# A minibinder against a rhodanese domain

The surface our binder covers has two rather different parts. One is a polar patch, rich in acidic side chains, with a few basic ones at its border. The other is a shelf of hydrophobic and aromatic residues edged with charges. Both belong to a rhodanese domain-containing protein from Obtectomera.

Here is the target: MSILRTIIRKYSKMADPARVVKFYDMLKYIHEPTKVIIDVRNPDEFKEGNIPTSKNIPVGVIREALSMTEEVFKKTYLNEKPLESAEIIFYCKSGKRATVALEHALELGYSKSKVYIGSYDDWSTH

And here is the starting binder, 64 residues long: QTLRERKLKVLEAQFNELQQEAQEFVKARHGKKDDDDDDEEADREYAAMMRGLFALARAIIALQ

Computed backbone of the complex, before any changes:
């Protein structure tokens, strides 16, 4: 309880507060087709458990994945590339990697992007 | 039959092989990780494999 709250406070300060979403927002978002949820953890973490509807694109390649053409993205990930107008919600284990991914997405024009701080650690405790 | 078709076959095989290697790299690395910098080398190695896949995907799309 206290440790998770401390982690959420720490990583929430790394992002614009208007772009930080919480667990109960995520509960709504997994049912909304317009939300694009991206897990920026490594694939081994994703395979062990993930948030429903999320796609896995590790933080180390997120800039390149969002910069590539739709055809290359679809060939690589077997999914449609998010439109620039998409609301992307990034998460990782606790929030650090997801905040870096958010910065990359904003620089690339994904201006509606947000971050779930607490991330999978928070999700998996509910 | 054509040189283009033969090149496409080679590139698709290379893509599938690298994808398999990336999957095996992930399997060798299974386990919990903190959200810190102690896994940077593994992250760089996986990112290099993914960049290879990106390059192969681009080459395949360009020949189609």
């Amino acid at each position: 309880m206290s440790i998770l709250r401390t982690i959420i406070r720490k990583y929430s300060k790394m992002a614009d507060p208007a772009r930080v979403v919480k667990f109960y927002d995520m509960l709504k978002y997994i049912h909304e087709p317009t939300k694009v949820i991206i897990d920026v953890r490594n694939p081994d973490e994703f395979k062990e458990g993930n948030i429903p509807t999320s796609k896995n694109i590790p933080v180390g390649v997120i800039r390149e994945a969002l910069s590539m053409t739709e055809e290359v993205f679809k060939k690589t990930y077997l999914n449609e590339k998010p439109l620039e107008s998409a609301e992307i919600i990034f998460y990782c284990k606790s929030g650090k990697r997801a905040t870096v991914a958010l910065e990359h997405a904003l620089e690339l024009g994904y201006s509606k992007s947000k971050v779930y701080i607490g991330s999978y650690d928070d999700w998996s405790t509910h | 039959q054509t040189l283009r078709e033969r090149k496409l076959k080679v590139l698709e095989a290379q893509f599938n092989e690298l994808q398999q290697e990336a999957q095996e790299f992930v399997k060798a690395r299974h386990g919990k990780k903190d959200d810190d910098d102690d896994d940077e080398e593994a992250d760089r190695e996986y990112a290099a494999m993914m960049r290879g896949l990106f390059a192969l995907a681009r080459a395949i799309i360009a020949l189609q």

Every structure and every effect on binding described here is a computational prediction, not a measurement.

The binder has two helices joined by a loop. Its first helix reaches from the target's K75 to P43 and D44, and its second lies across the shelf formed by the target's V61, M68, V72, T76 and Y77. In each round, a script makes replacements in the running best, and we compare the result with that design.

## The two helices and their connecting loop

We begin with F15A and R29H, both in the first helix. The binder's F15 rests against the target's K75, while R29 only grazes the target's D44. Predicted binding is reduced, and the variant has no reliable placement on the target. Losing the ring or the long cationic side chain could be responsible, but this round cannot separate them.

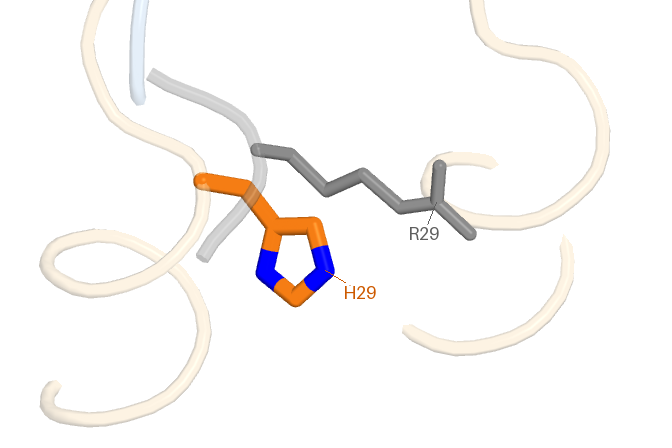
R29H, with the old side chain in gray and the new in orange; target residues, blue in these close-ups, are too distant to appear here. Here and below, any dashes link polar atoms that lie close in one sampled model; a bond that most other predictions lack is treated as absent in the text.

Round two makes R58L in the second helix, where the arginine lies against the target's V72. The variant underperforms in silico, and its position becomes uncertain. Leucine might seem a natural partner for valine, but arginine may suit this site by offering both a long hydrocarbon stem and a water-friendly tip.

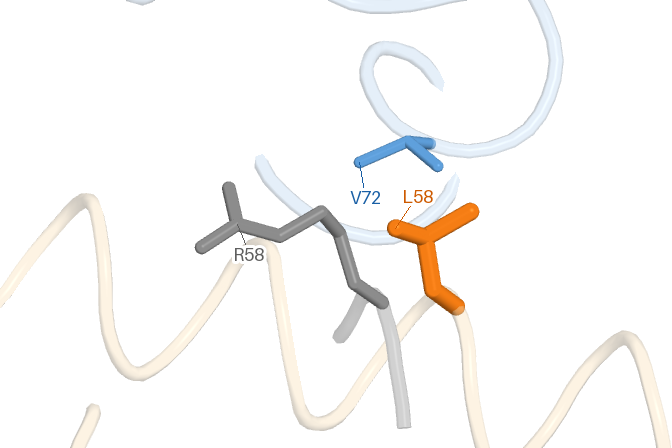
R58L beside the target's V72.

Next come D35N in the loop and A47G in the second helix. D35 brushes the target's K93, and A47 brushes its G60 and V61. We expect a weaker binder from this pair, and no dependable pose emerges. Removing a negative charge near lysine could matter, as could putting flexible glycine into a helix.

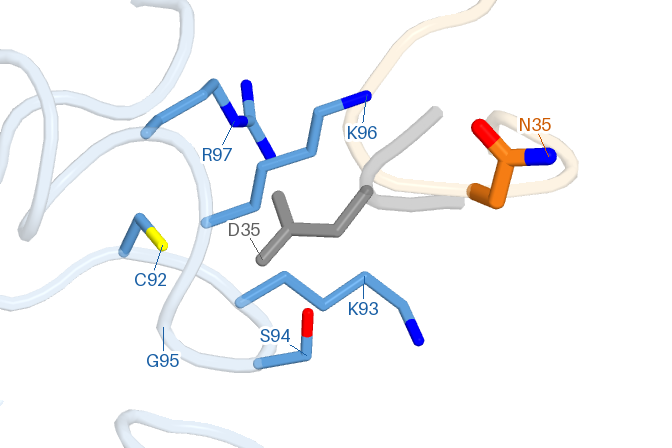
D35N near the target's K93, K96 and R97.

In round four, E12S replaces a first-helix glutamate that forms a salt bridge with the target's K75. The variant is predicted to bind more weakly, with no settled orientation. Serine is short and neutral, so the likely cost is that charge pair.

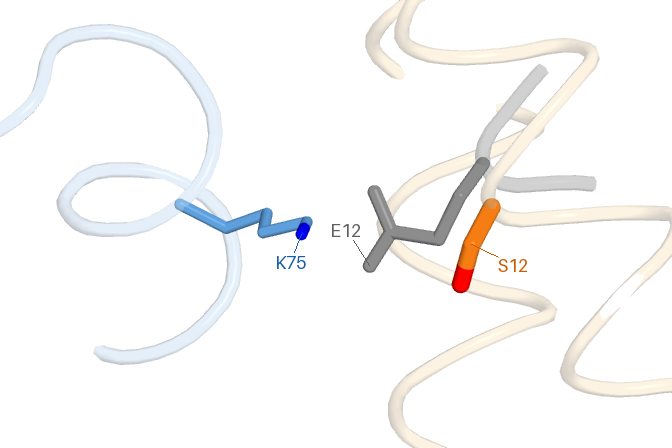
E12S and the target's K75.

Round five combines E12M with D35E, changing the binder's partner for the target's K75 and its light contact with K93. Predicted binding is greatly reduced, and the complex cannot be modelled with confidence. Methionine has length but no charge, which fits the previous round, although D35E may share the blame.

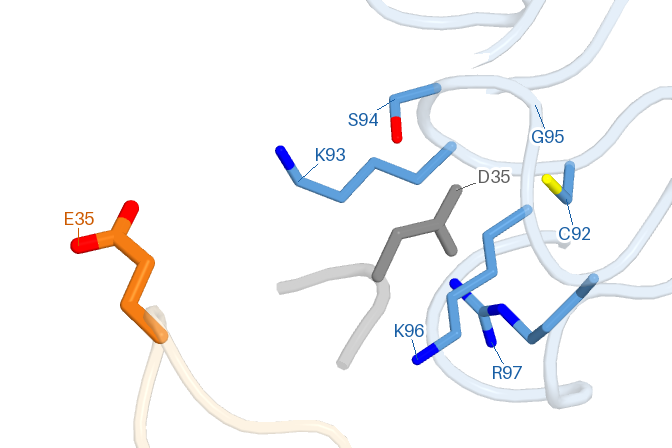
D35E, overlaid on the earlier design's pose, near the target's K93, K96 and R97.

Now take F54D. This second-helix phenylalanine nestles among the target's V61, E64, M68, T76 and Y77. The result is expected to be a much weaker binder, with no convincing fit. Aspartate presumably leaves the hydrophobic shelf uncovered while bringing a negative charge close to the target's E64. The starting design is still the running best.

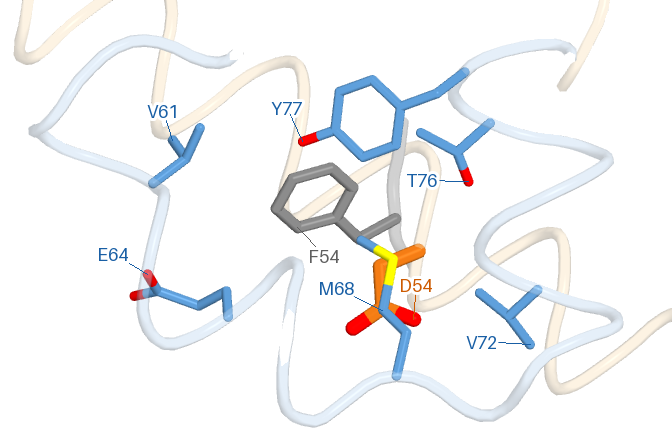
F54D among the target's V61, E64, M68, V72, T76 and Y77.

## In and around the target's polar patch

Round seven makes D43E, early in the second helix, where the aspartate hydrogen-bonds to the target's N42. Predicted binding is improved, and this becomes the running best. The glutamate forms a salt bridge with the target's R97, probably because one extra methylene brings its charge within reach.

Other contacts shift too. The binder's V26 now touches the target's K47, and the binder's Y46 leaves the target's P58 to lean on N42 and hydrogen-bond to D44.

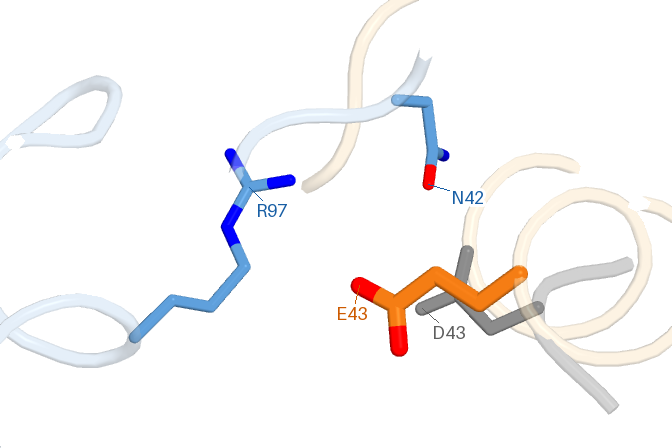
D43E with the target's N42 and R97.

Round eight pairs K33R in the loop with I61V near the end of the second helix. In the running best, K33 holds no persistent contact, and I61 sits against the target's E71. The pair outperforms in silico, so both replacements are carried forward.

R33 makes salt bridges with the target's D44 and E48 and lies against its E45, while the binder's new valine touches the target's E71 and V72. Arginine's broad charged group seems well suited to clustered carboxylates, but we cannot divide the credit from this comparison.

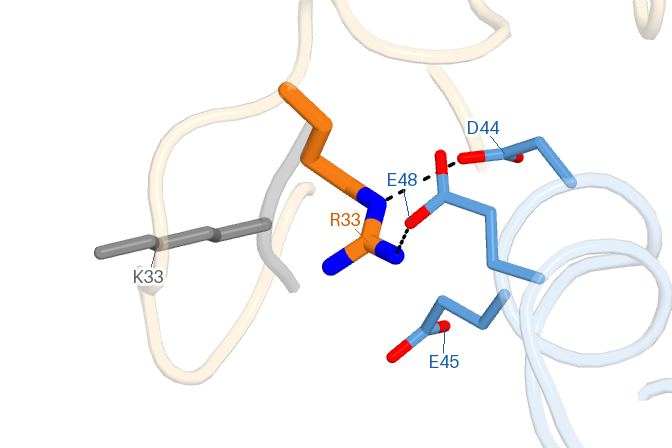
K33R with the target's D44, E45 and E48, the old binder overlaid on the new pose.

We turn to A47L in the second helix, where the alanine just reaches the target's V61. This variant is predicted to bind more weakly. Leucine does contact the target's P58, G60 and V61, but the binder's R29 loses its packing and salt bridge with the target's D44, and Y46 comes away from the target's N42. The extra bulk may shift the binder, so that a local gain costs interactions elsewhere.

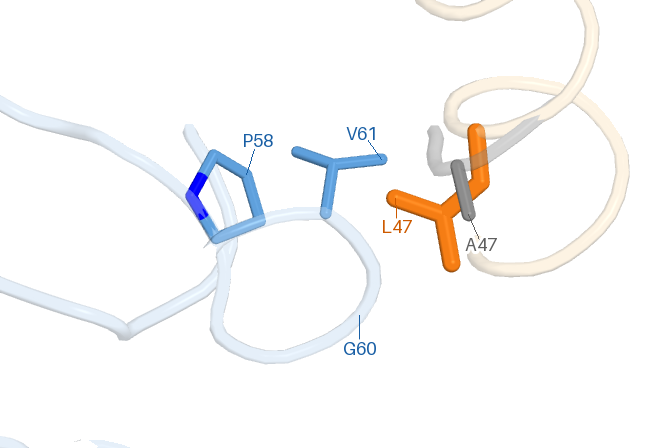
A47L against the target's P58, G60 and V61.

Round ten makes F15V and R33K. The binder's F15 now only skims the target's K75 and T76, while R33 engages its D44, E45 and E48. Predicted binding is reduced. The valine finds no lasting partner, and the lysine keeps only the salt bridge to D44. That fits an advantage for arginine at 33, though the lost phenylalanine may contribute.

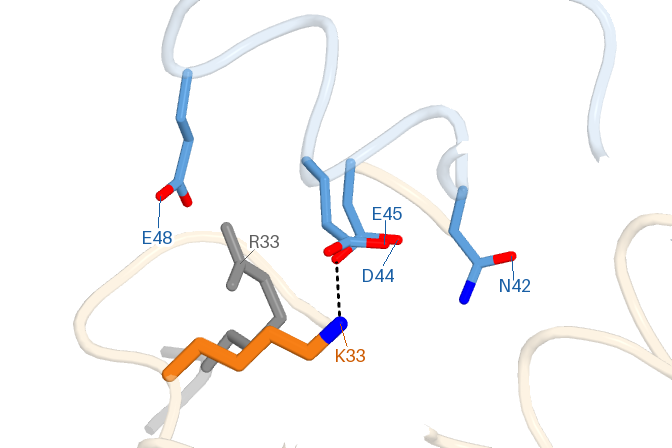
R33K near the target's N42, D44, E45 and E48.

Round eleven is R29Q, toward the end of the first helix. In the running best, this arginine lies against the target's D44 and forms a salt bridge with it. The variant underperforms by a wide margin in silico and cannot be placed reliably. Glutamine can hydrogen-bond but is shorter and uncharged, suggesting that this acidic patch favors a long, positive partner.

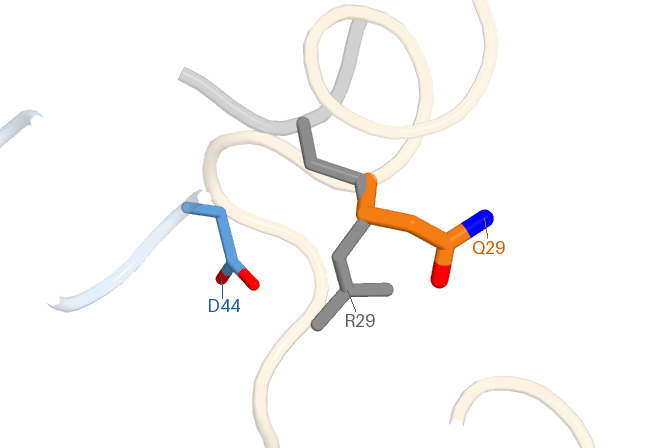
R29Q and the target's D44.

Then we have D38E, at a loop aspartate that forms a salt bridge with the target's R97. Predicted binding is essentially unchanged, and we keep the running best. The glutamate has no stable target contact, so the original bridge appears to add little. Perhaps the loop is mobile, or the binder's E43 already satisfies that arginine.

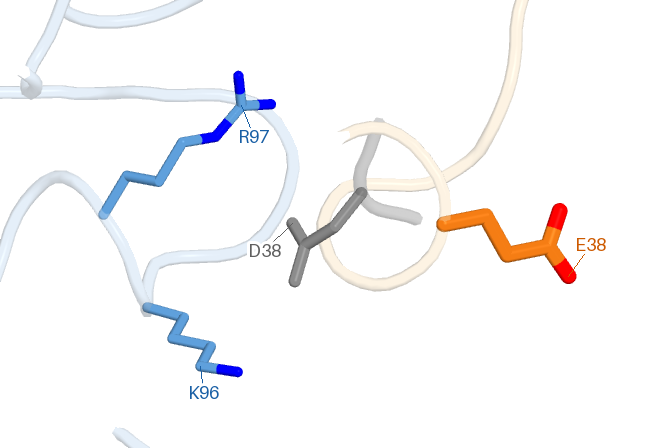
D38E near the target's K96 and R97.

Round thirteen makes E43K, at the second-helix glutamate paired with the target's R97. We expect a far weaker binder, and no trustworthy arrangement of the complex appears. Reversing the charge probably turns attraction to R97 into repulsion.

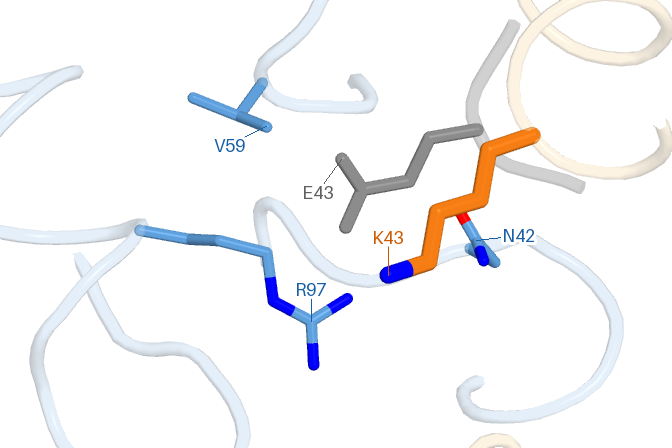
E43K, overlaid on the earlier design's pose, near the target's N42, V59 and R97.

In round fourteen, H30V changes the start of the loop, where histidine rests on the target's E48. The variant is predicted to bind more tightly and takes over as the running best. Valine contacts the target's D44 and K47 as well as E48. Charged residues have hydrocarbon portions too, and a compact nonpolar side chain may fit against them better than the histidine ring does.

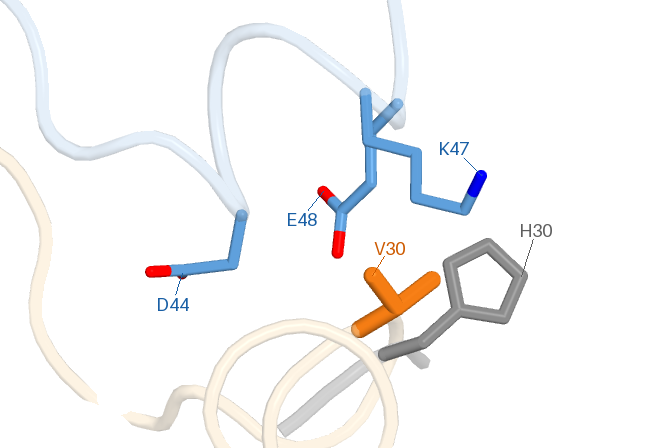
H30V with the target's D44, K47 and E48.

Round fifteen tries E43H, again replacing the binder's salt-bridge partner for the target's R97. Predicted binding is reduced. Histidine lies against the target's N42 and hydrogen-bonds to it, much as the original aspartate did, but makes no bridge to R97. Across the four residues seen here, the best explanation seems to be that this position needs both negative charge and reach.

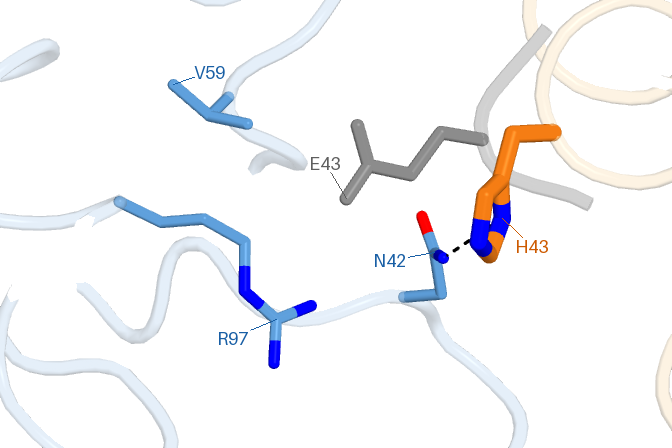
E43H near the target's N42, V59 and R97.

## The target's K75 and the face of the second helix

Round sixteen makes E12L, at the first-helix glutamate that pairs with the target's K75. The variant is predicted to bind much more weakly. Leucine makes only glancing contact with the lysine. Farther away, the binder's Y46 loses its packing against the target's D44, and R51 loses its packing against the target's V61. Serine, methionine and leucine all lack the negative charge, which may help hold the whole binder in register.

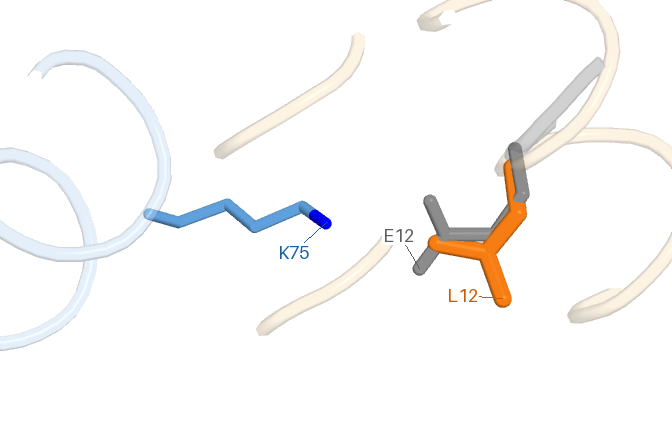
E12L and the target's K75.

Next, Y46T and R51N change the second helix together. Y46 covers the target's N42, P43 and D44 and hydrogen-bonds to D44. R51 hydrogen-bonds to the target's G60 backbone, touches its V61 and forms a salt bridge with its E64. Predicted binding is sharply reduced, and the pose is left in doubt. Both new side chains are probably too short to keep those interactions, but their separate costs are unknown.

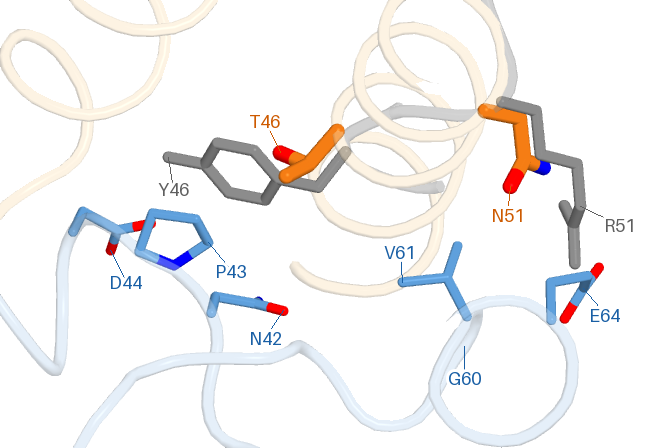
Y46T and R51N, overlaid on the earlier design's pose, with the target's N42, P43, D44, G60, V61 and E64.

Round eighteen combines V10T with E43H. V10, in the first helix, has no regular contact with the target, and E43 pairs with the target's R97. This design underperforms heavily in silico.

Histidine again settles on the target's N42, and the threonine finds no steady partner. The binder's Y46 gives up the target's N42 and D44, hydrogen bond included, and touches P58 instead. Since E43H alone costs less, V10T appears to add to the penalty, although no direct contact explains why.

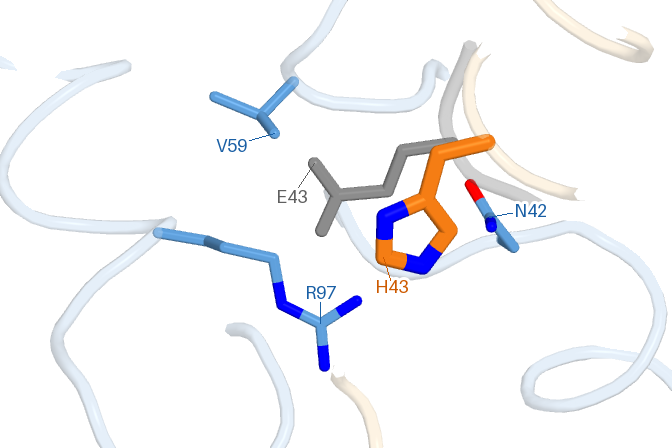
E43H beside the target's N42, V59 and R97.

Round nineteen is F54Y, at the ring surrounded by the target's V61, E64, M68, T76 and Y77. The variant is expected to be a much weaker binder, with no well-defined docking. Tyrosine adds only a hydroxyl, which may be crowded or lack a hydrogen-bond partner. Taken with F54D, this suggests a snug site that favors a nonpolar ring.

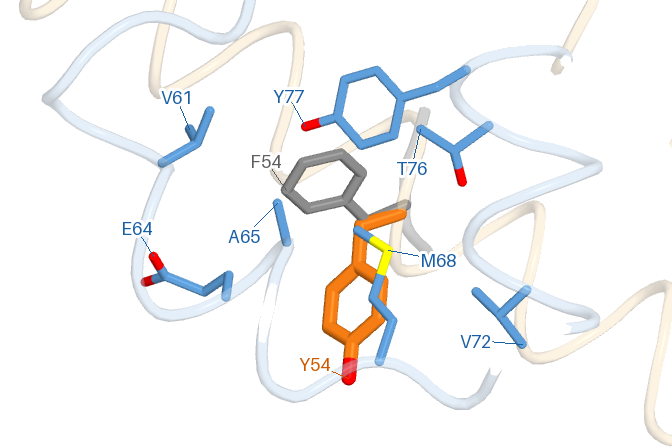
F54Y among the target's V61, E64, A65, M68, V72, T76 and Y77.

## The whole interface

The best design overall comes from round fourteen and carries H30V, K33R, D43E and I61V. It is predicted to bind far more tightly than the starting design, and its interface is modelled with confidence.

Its sequence is: QTLRERKLKVLEAQFNELQQEAQEFVKARVGKRDDDDDDEEAEREYAAMMRGLFALARAIVALQ

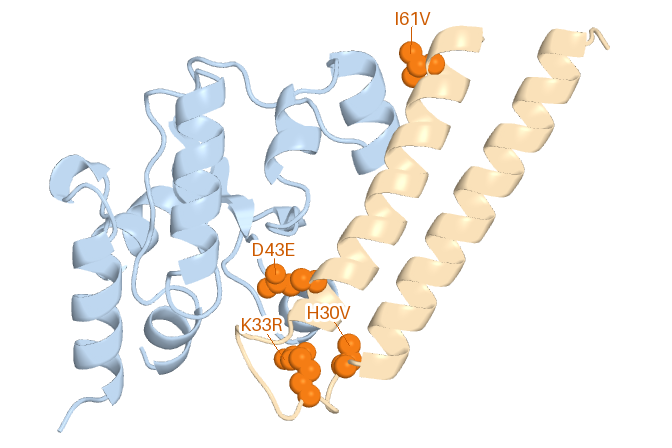
The final complex, with the target in pale blue, the binder in pale orange and the side chains that differ from the start as orange spheres.

So what does this target want? On the hydrophobic shelf, the predictions favor phenylalanine at binder position 54. It is flanked by the binder's M50 on the target's V61 and Y77, and by R58 on the target's V72, where arginine does better than leucine. The binder's Y46 and R51 combine packing with polar bonds and appear worth keeping, though they are tested only together.

Around the target's D44, E45 and E48, the predictions favor arginine at binder position 29, probably arginine at 33, and a compact valine at 30. For the basic residues, they favor glutamate at binder position 12, facing the target's K75, and at 43, reaching its R97.

They argue against removing the charge at binder positions 12, 29 or 43, reversing it at 43, putting a polar group at 54, or adding bulk at 47, where new contacts come at the expense of established ones.